# Editing a nanobody against a Pseudomonas HPt domain

The target was an HPt domain-containing protein from Pseudomonas.

Target sequence: MDAHVDKAVIAGLKDFMGDQYPVLLDAYLVDSDQRIALAEQAIAEHDMAALSLAIHSFKGSCGNIGALELARLCLELELAVDQQSQPMIDAVFTQIKTELAAVKSIFLLEIQASST

Starting nanobody, numbered sequentially along the chain: QVQLQESGGGLVQPGGSLRLSCAASGSISSINPMGWYRQTPGNQRELVATINSGGSPFYADSLKGRFTISRENAENTVYLQMNSLKPEDTAIYYCKYLQITPGEPNPSYWGQGTQVTVSS

All structures and changes in binding described here came from a prediction model, with nothing measured at the bench.

## CDR1 and the CDR3 loop

Round 1 made the edit P33L in CDR1, and the result was a far better predicted binder. The model had been unable to place the starting nanobody on the target with any confidence. Now it could, with the new L33 resting against the target's F16. Leucine offers a branched, greasy side chain to an aromatic ring, and removing proline also frees the backbone, so either effect may have contributed. This became the working design.

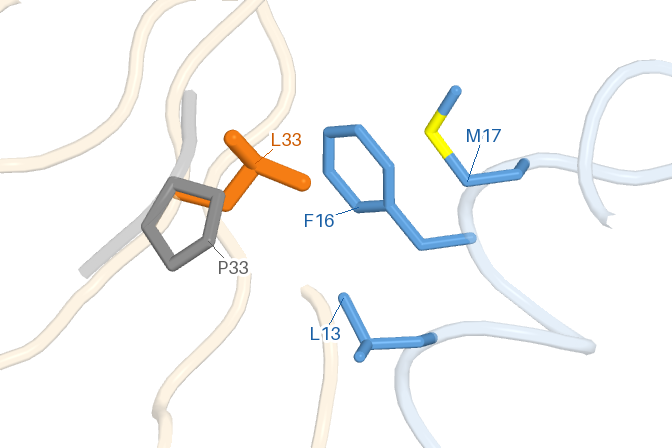
P33L beside target L13, F16 and M17, with the old side chain gray, the new one orange and target residues blue. These views use one predicted model apiece and draw its polar contacts as dashes; some don't hold up in repeat predictions, and the text doesn't count them.

In round 2, E104D in CDR3 was predicted to be very harmful. The binder's E104 only grazed the target's A8, and D104 did the same. The edit kept the negative charge and shortened the side chain by one carbon, and the contacts do not explain so large a drop. It was discarded.

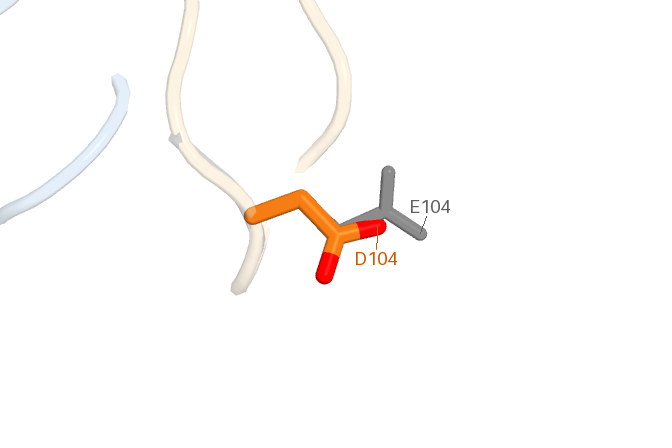
E104D, with no target residue near enough to be drawn.

## CDR2 and the middle of CDR3

Round 3 tried N52T in CDR2, which was predicted to be harmless but no improvement. Both asparagine and threonine lay against the target's N64. Since neither made a hydrogen bond to it, a small polar side chain of either shape may be enough here. The working design kept N52.

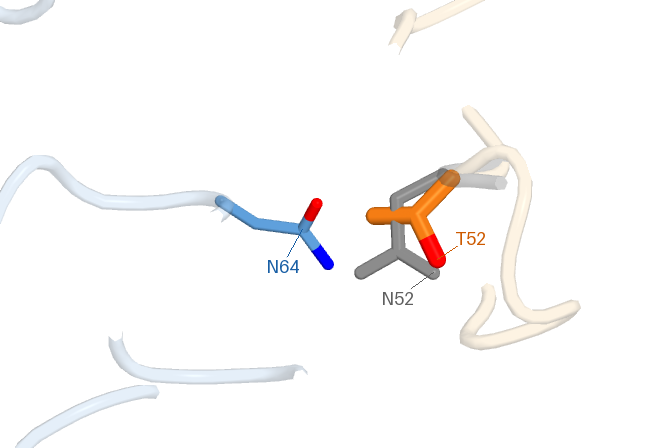
N52T next to target N64.

Round 4 combined L98F/E104D, both in CDR3, and the model judged the variant much less likely to bind. The binder's L98 had nestled against G12, L13 and F16 on a target helix, while E104 had brushed A8. Afterwards there was no reliable placement to inspect. Phenylalanine could be too bulky for that spot, but E104D had already caused a large drop alone, so L98F could not be singled out. Neither was kept.

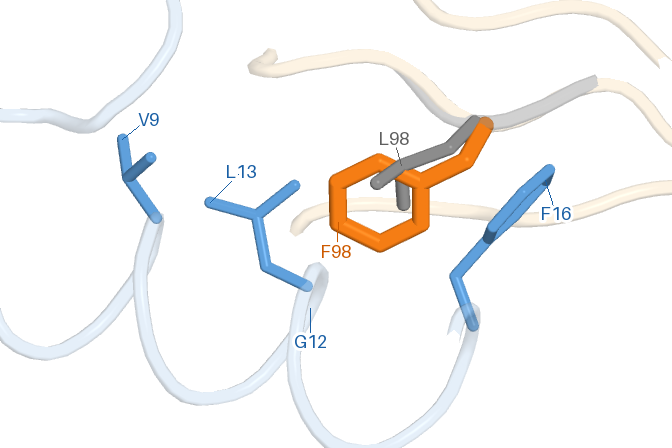
L98F laid onto the earlier design's pose, with target V9, G12, L13 and F16.

G103S, the CDR3 edit of round 5, was expected to reduce affinity sharply. The binder's G103 had used its backbone to hydrogen bond with D6, in a loop of the target. With serine, the model no longer settled on a binding arrangement. Glycine can take backbone angles that other residues resist, and the loop may need that freedom to reach D6. Glycine stayed.

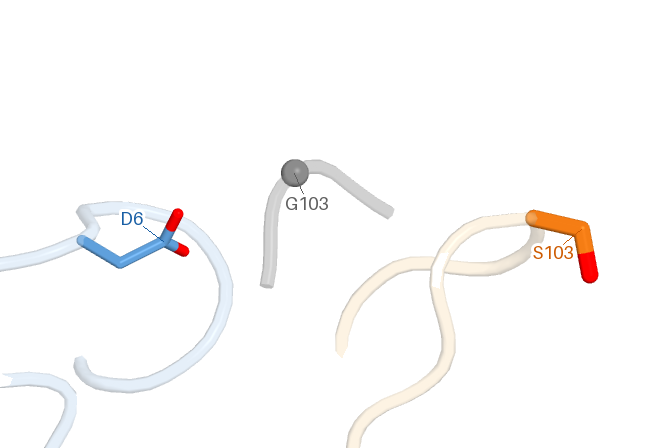
G103S overlaid on the earlier design's pose, near target D6.

## Around the target's F16

Round 6 paired N32D/K96Y and gave a far poorer predicted binder. In CDR1, N32 had made only glancing contact with the target's N64, while K96, at the base of CDR3, had leaned on the target's F16. The variant could not be docked confidently. The pair added a negative charge, removed a positive one and put a rigid ring in place of a flexible chain. Any of these might have mattered, and both edits were dropped.

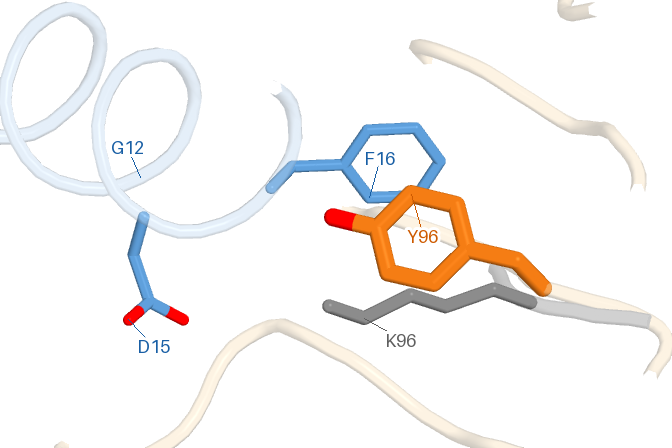
K96Y placed on the earlier design's pose, with target G12, D15 and F16.

In round 7, G35P at the end of CDR1 was far inferior by the score. The binder's G35 had only skimmed the target's F16, yet with proline the placement became uncertain. Proline restricts the backbone and cannot donate a backbone hydrogen bond, so it may have distorted the strand or crowded F16. It was not adopted.

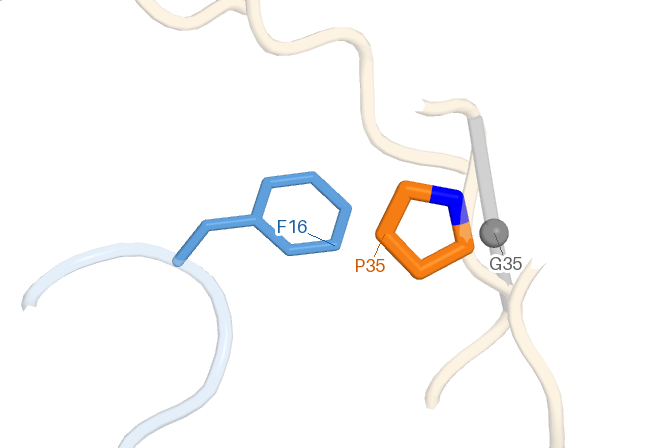
G35P superimposed on the earlier design's pose, beside target F16.

Round 8 introduced N106Y in CDR3, an edit predicted to be strongly harmful. The binder's N106 had hydrogen bonded to the backbone of the target's A8. Tyrosine gave up that bond and lay against the target's V9 instead. The new packing apparently did not make up for losing a short amide that could meet the helix backbone, and N106 remained.

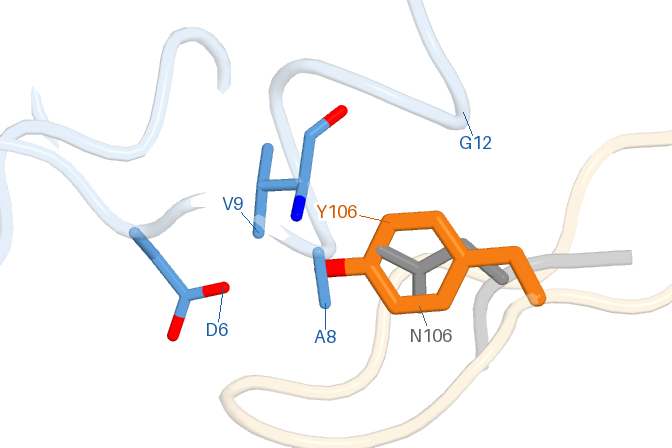
N106Y among target D6, A8, V9 and G12.

With L33Q/L98Y in round 9, the nanobody was much less likely to bind, by the model. Both binder leucines had pressed on the target's F16, and L98 had also covered G12 and L13. No trustworthy pose emerged once they were replaced. A polar amide and a large, hydroxyl-bearing ring plausibly suit this oily patch less well, though their effects could not be separated. Both leucines stayed.

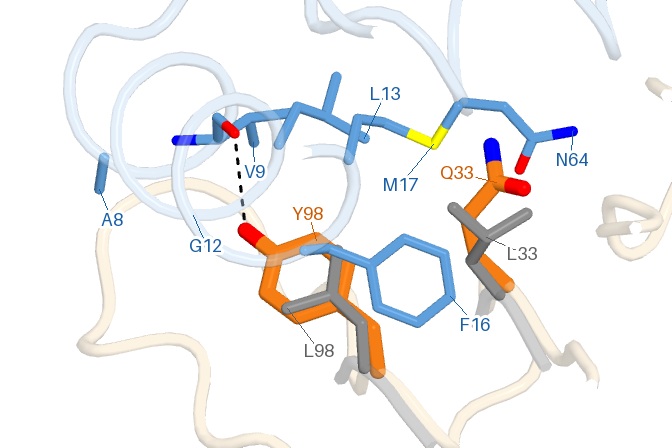
L33Q/L98Y, with target residues including G12, L13, F16 and M17.

## The target's N64 and the CDR3 edge

Round 10 brought I31R/G54D, in CDR1 and CDR2, and the pair was expected to enhance affinity. The binder's I31 had simply rested on the target's G63 and N64. R31 kept the G63 contact and added hydrogen bonds to N64 and the backbone of G60. The binder's G54 had hardly reached N64, whereas D54 hydrogen bonded to it. Elsewhere, the framework residue Y37 gained a bond to the backbone of the target's M17.

An asparagine amide both donates and accepts hydrogen bonds, so an arginine donor and an aspartate acceptor are sensible partners for it. The gain belonged to the edits as a pair, and both joined P33L in the working design.

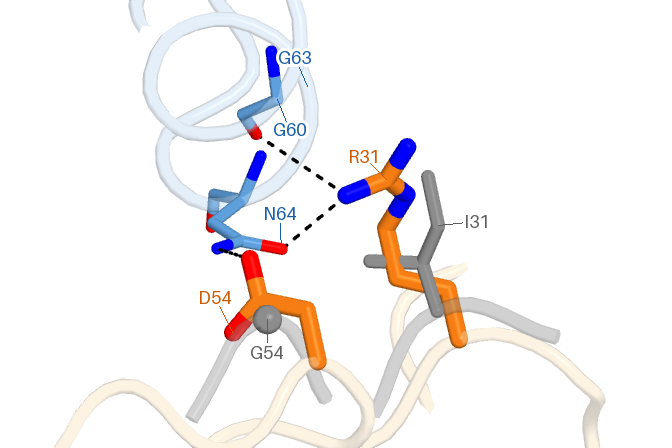
I31R/G54D around target G60, G63 and N64.

Round 11 tested E104I in CDR3, which was essentially level by the score. Like glutamate, isoleucine made only a faint contact with the target's A8, suggesting that this design did not need the charge. Two bonds to the target's backbone disappeared, from the binder's Y37 to M17 and from its K96 to F16, at no evident cost. The working design was unchanged.

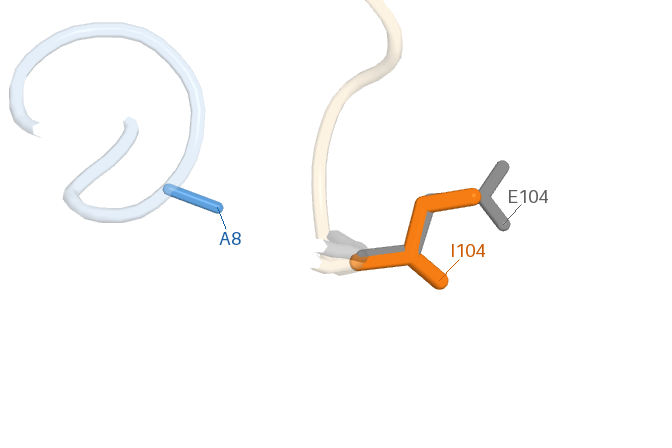
E104I near target A8.

R31N/D54N, in round 12, made a poorer predicted binder. The binder's R31 and D54 had both hydrogen bonded to the target's N64, with R31 also reaching the G60 backbone. N31 merely brushed the target's G63 and N64, and N54 sat loosely near its S57, G60, S61 and N64. The binder's Y37 bond to M17 and K96 bond to F16 went too. Polarity alone seemed insufficient, perhaps because asparagine lacks arginine's reach and aspartate's charge. The pair was set aside.

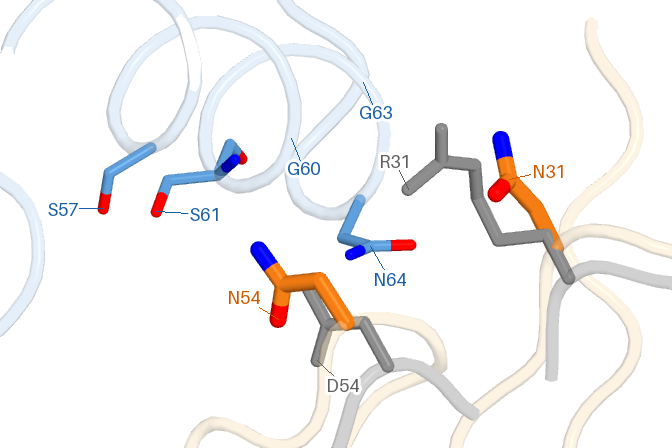
R31N/D54N with target S57, G60, S61, G63 and N64.

In round 13, N106G was predicted to be harmful. Removing this CDR3 side chain removed its bond to the backbone of the target's A8 and left no consistent contact. The binder's K96 also lost its bond to the F16 backbone. Both a larger and a smaller residue had now fared worse at 106, which points to the value of the asparagine's hydrogen bond. N106 was retained.

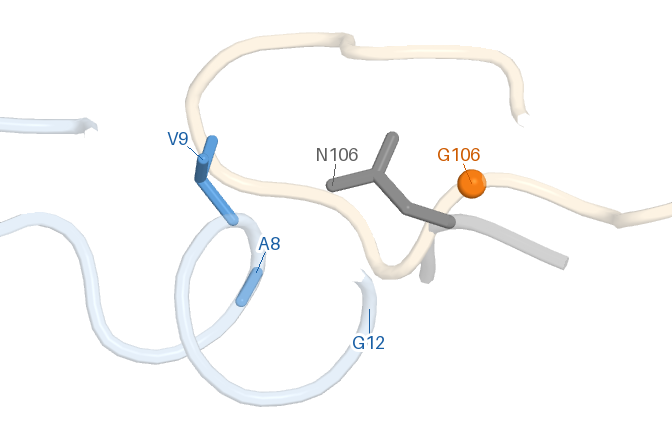
N106G alongside target A8, V9 and G12.

Round 14 made R31L alone, and it was expected to reduce affinity. Leucine could form neither of arginine's hydrogen bonds and only grazed the target's G63 and N64. The binder's P102 picked up packing on the target's V9, while its Y37 lost the bond to M17. This single edit showed that the model preferred arginine even with D54 present, probably for its long reach and polar tip. R31 stayed.

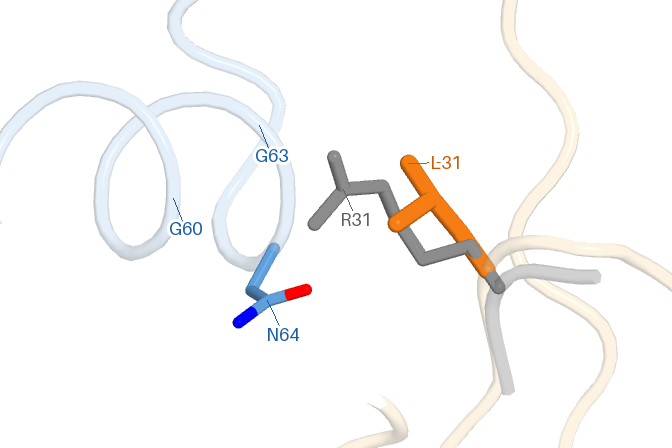
R31L facing target G60, G63 and N64.

## CDR3 along the target's helix

Round 15 used S56D/L98D, and the variant was far inferior by the score. In CDR2, S56 had been at the fringe of the target's N64, while L98 had covered the target's G12, L13 and F16. The model could not position the variant confidently. Burying a carboxylate against that nonpolar surface is the likelier problem, although S56D was never tested alone. Neither edit was carried forward.

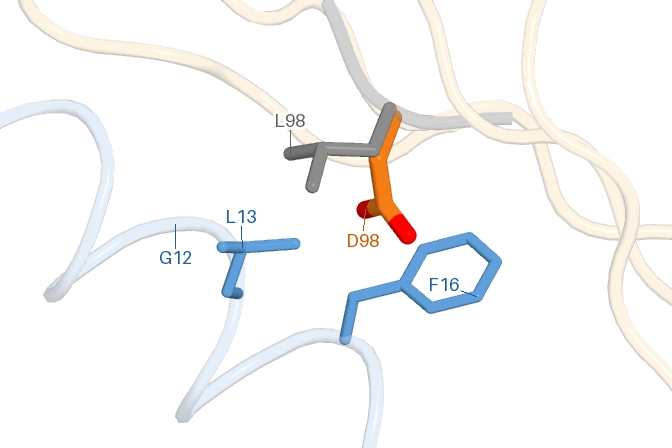
L98D set onto the earlier design's pose, with target G12, L13 and F16.

Round 16 returned to E104D, and this time it was predicted to be harmless. Either acidic residue just brushed the target's A8, and the binder's Y37 bond to M17 and K96 bond to F16 again dropped out. The same edit had been very harmful in round 2. Perhaps R31 and D54 had since made the pose more tolerant, but the local contacts do not account for the difference. With nothing gained, E104 remained.

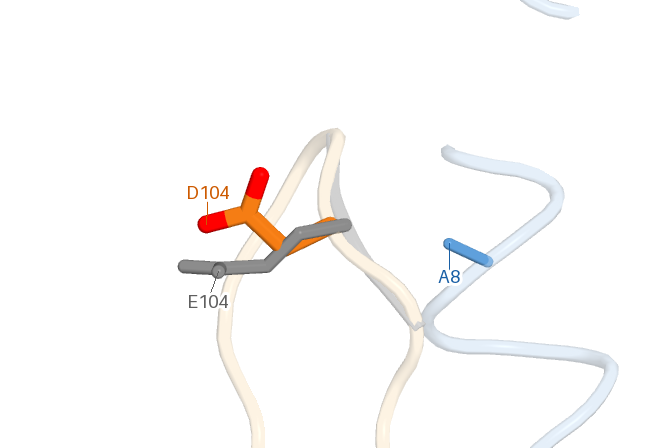
E104D close to target A8.

In round 17, D54N/L98M left the nanobody about as likely to bind, by the model. Methionine, flexible and nonpolar, covered the target's G12, L13 and F16 as leucine had. The binder's N54 lost the hydrogen bond to the target's N64 and only skirted it and G60. Meanwhile the binder's R31 and I100 gained packing on N64, and its Y37 lost the M17 bond. Unless the edits offset each other, this suggests that D54 mattered less than R31. The working design stood.

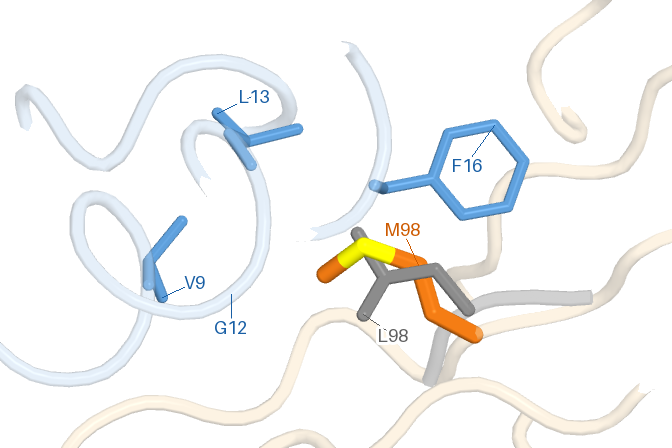
L98M against target V9, G12, L13 and F16.

Round 18 changed both ends of CDR3 with K96H/S108R, which was expected to reduce affinity greatly. The binder's K96 had packed on the target's F16 and bonded to its backbone, and H96 kept only the packing. The binder's S108 had hydrogen bonded to the target's D15. R108 lay against D15, bonded to its backbone and formed a salt bridge with it. The Y37 bond to M17 was lost.

A new salt bridge was therefore no guarantee of a better prediction. The Y37 and K96 bonds had vanished harmlessly before, so the contacts leave the size of this drop unexplained. Neither edit was kept.

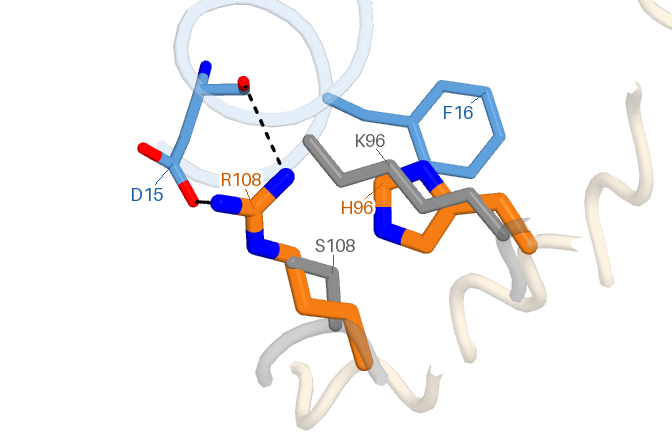
K96H/S108R with target D15 and F16.

## The whole interface

The best design was the one from round 10, carrying I31R/P33L/G54D. It was a far better predicted binder than the start, with a confidently modelled interface.

Final nanobody: QVQLQESGGGLVQPGGSLRLSCAASGSISSRNLMGWYRQTPGNQRELVATINSDGSPFYADSLKGRFTISRENAENTVYLQMNSLKPEDTAIYYCKYLQITPGEPNPSYWGQGTQVTVSS

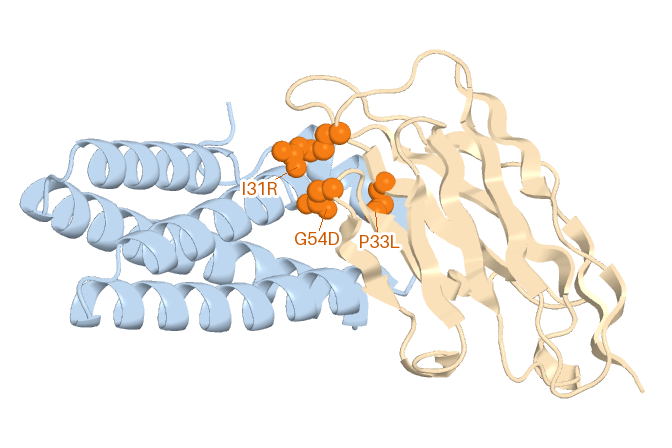
The final complex, with the target pale blue, the binder pale orange and the side chains that differ from the start as orange spheres.

The predictions favor nonpolar cover for the target's F16 and its neighbors, with leucine at binder position 33 and leucine or perhaps methionine at 98. The binder's K96, T50, L47 and F58 extend that surface across the target's F16, M17, Q20, V23 and L24, while I100 and P102 meet V9 and L68. Of those six, only K96 was ever edited.

Around this core, the predictions favor well-placed hydrogen bonds. The binder's R31 reaches the target's G60 and N64, with D54 as a seemingly less essential partner. In CDR3, G103 meets the target's D6, N106 meets A8 and S108 meets D15. Position 52 accepted threonine, and 104 became tolerant once R31 and D54 were present.

The predictions argue against proline at 33 or 35, serine at 103, leucine at 31, and tyrosine or glycine at 106. Aromatic or acidic residues at 98, glutamine at 33 and replacements for K96 also look unpromising, though each was seen only alongside another edit.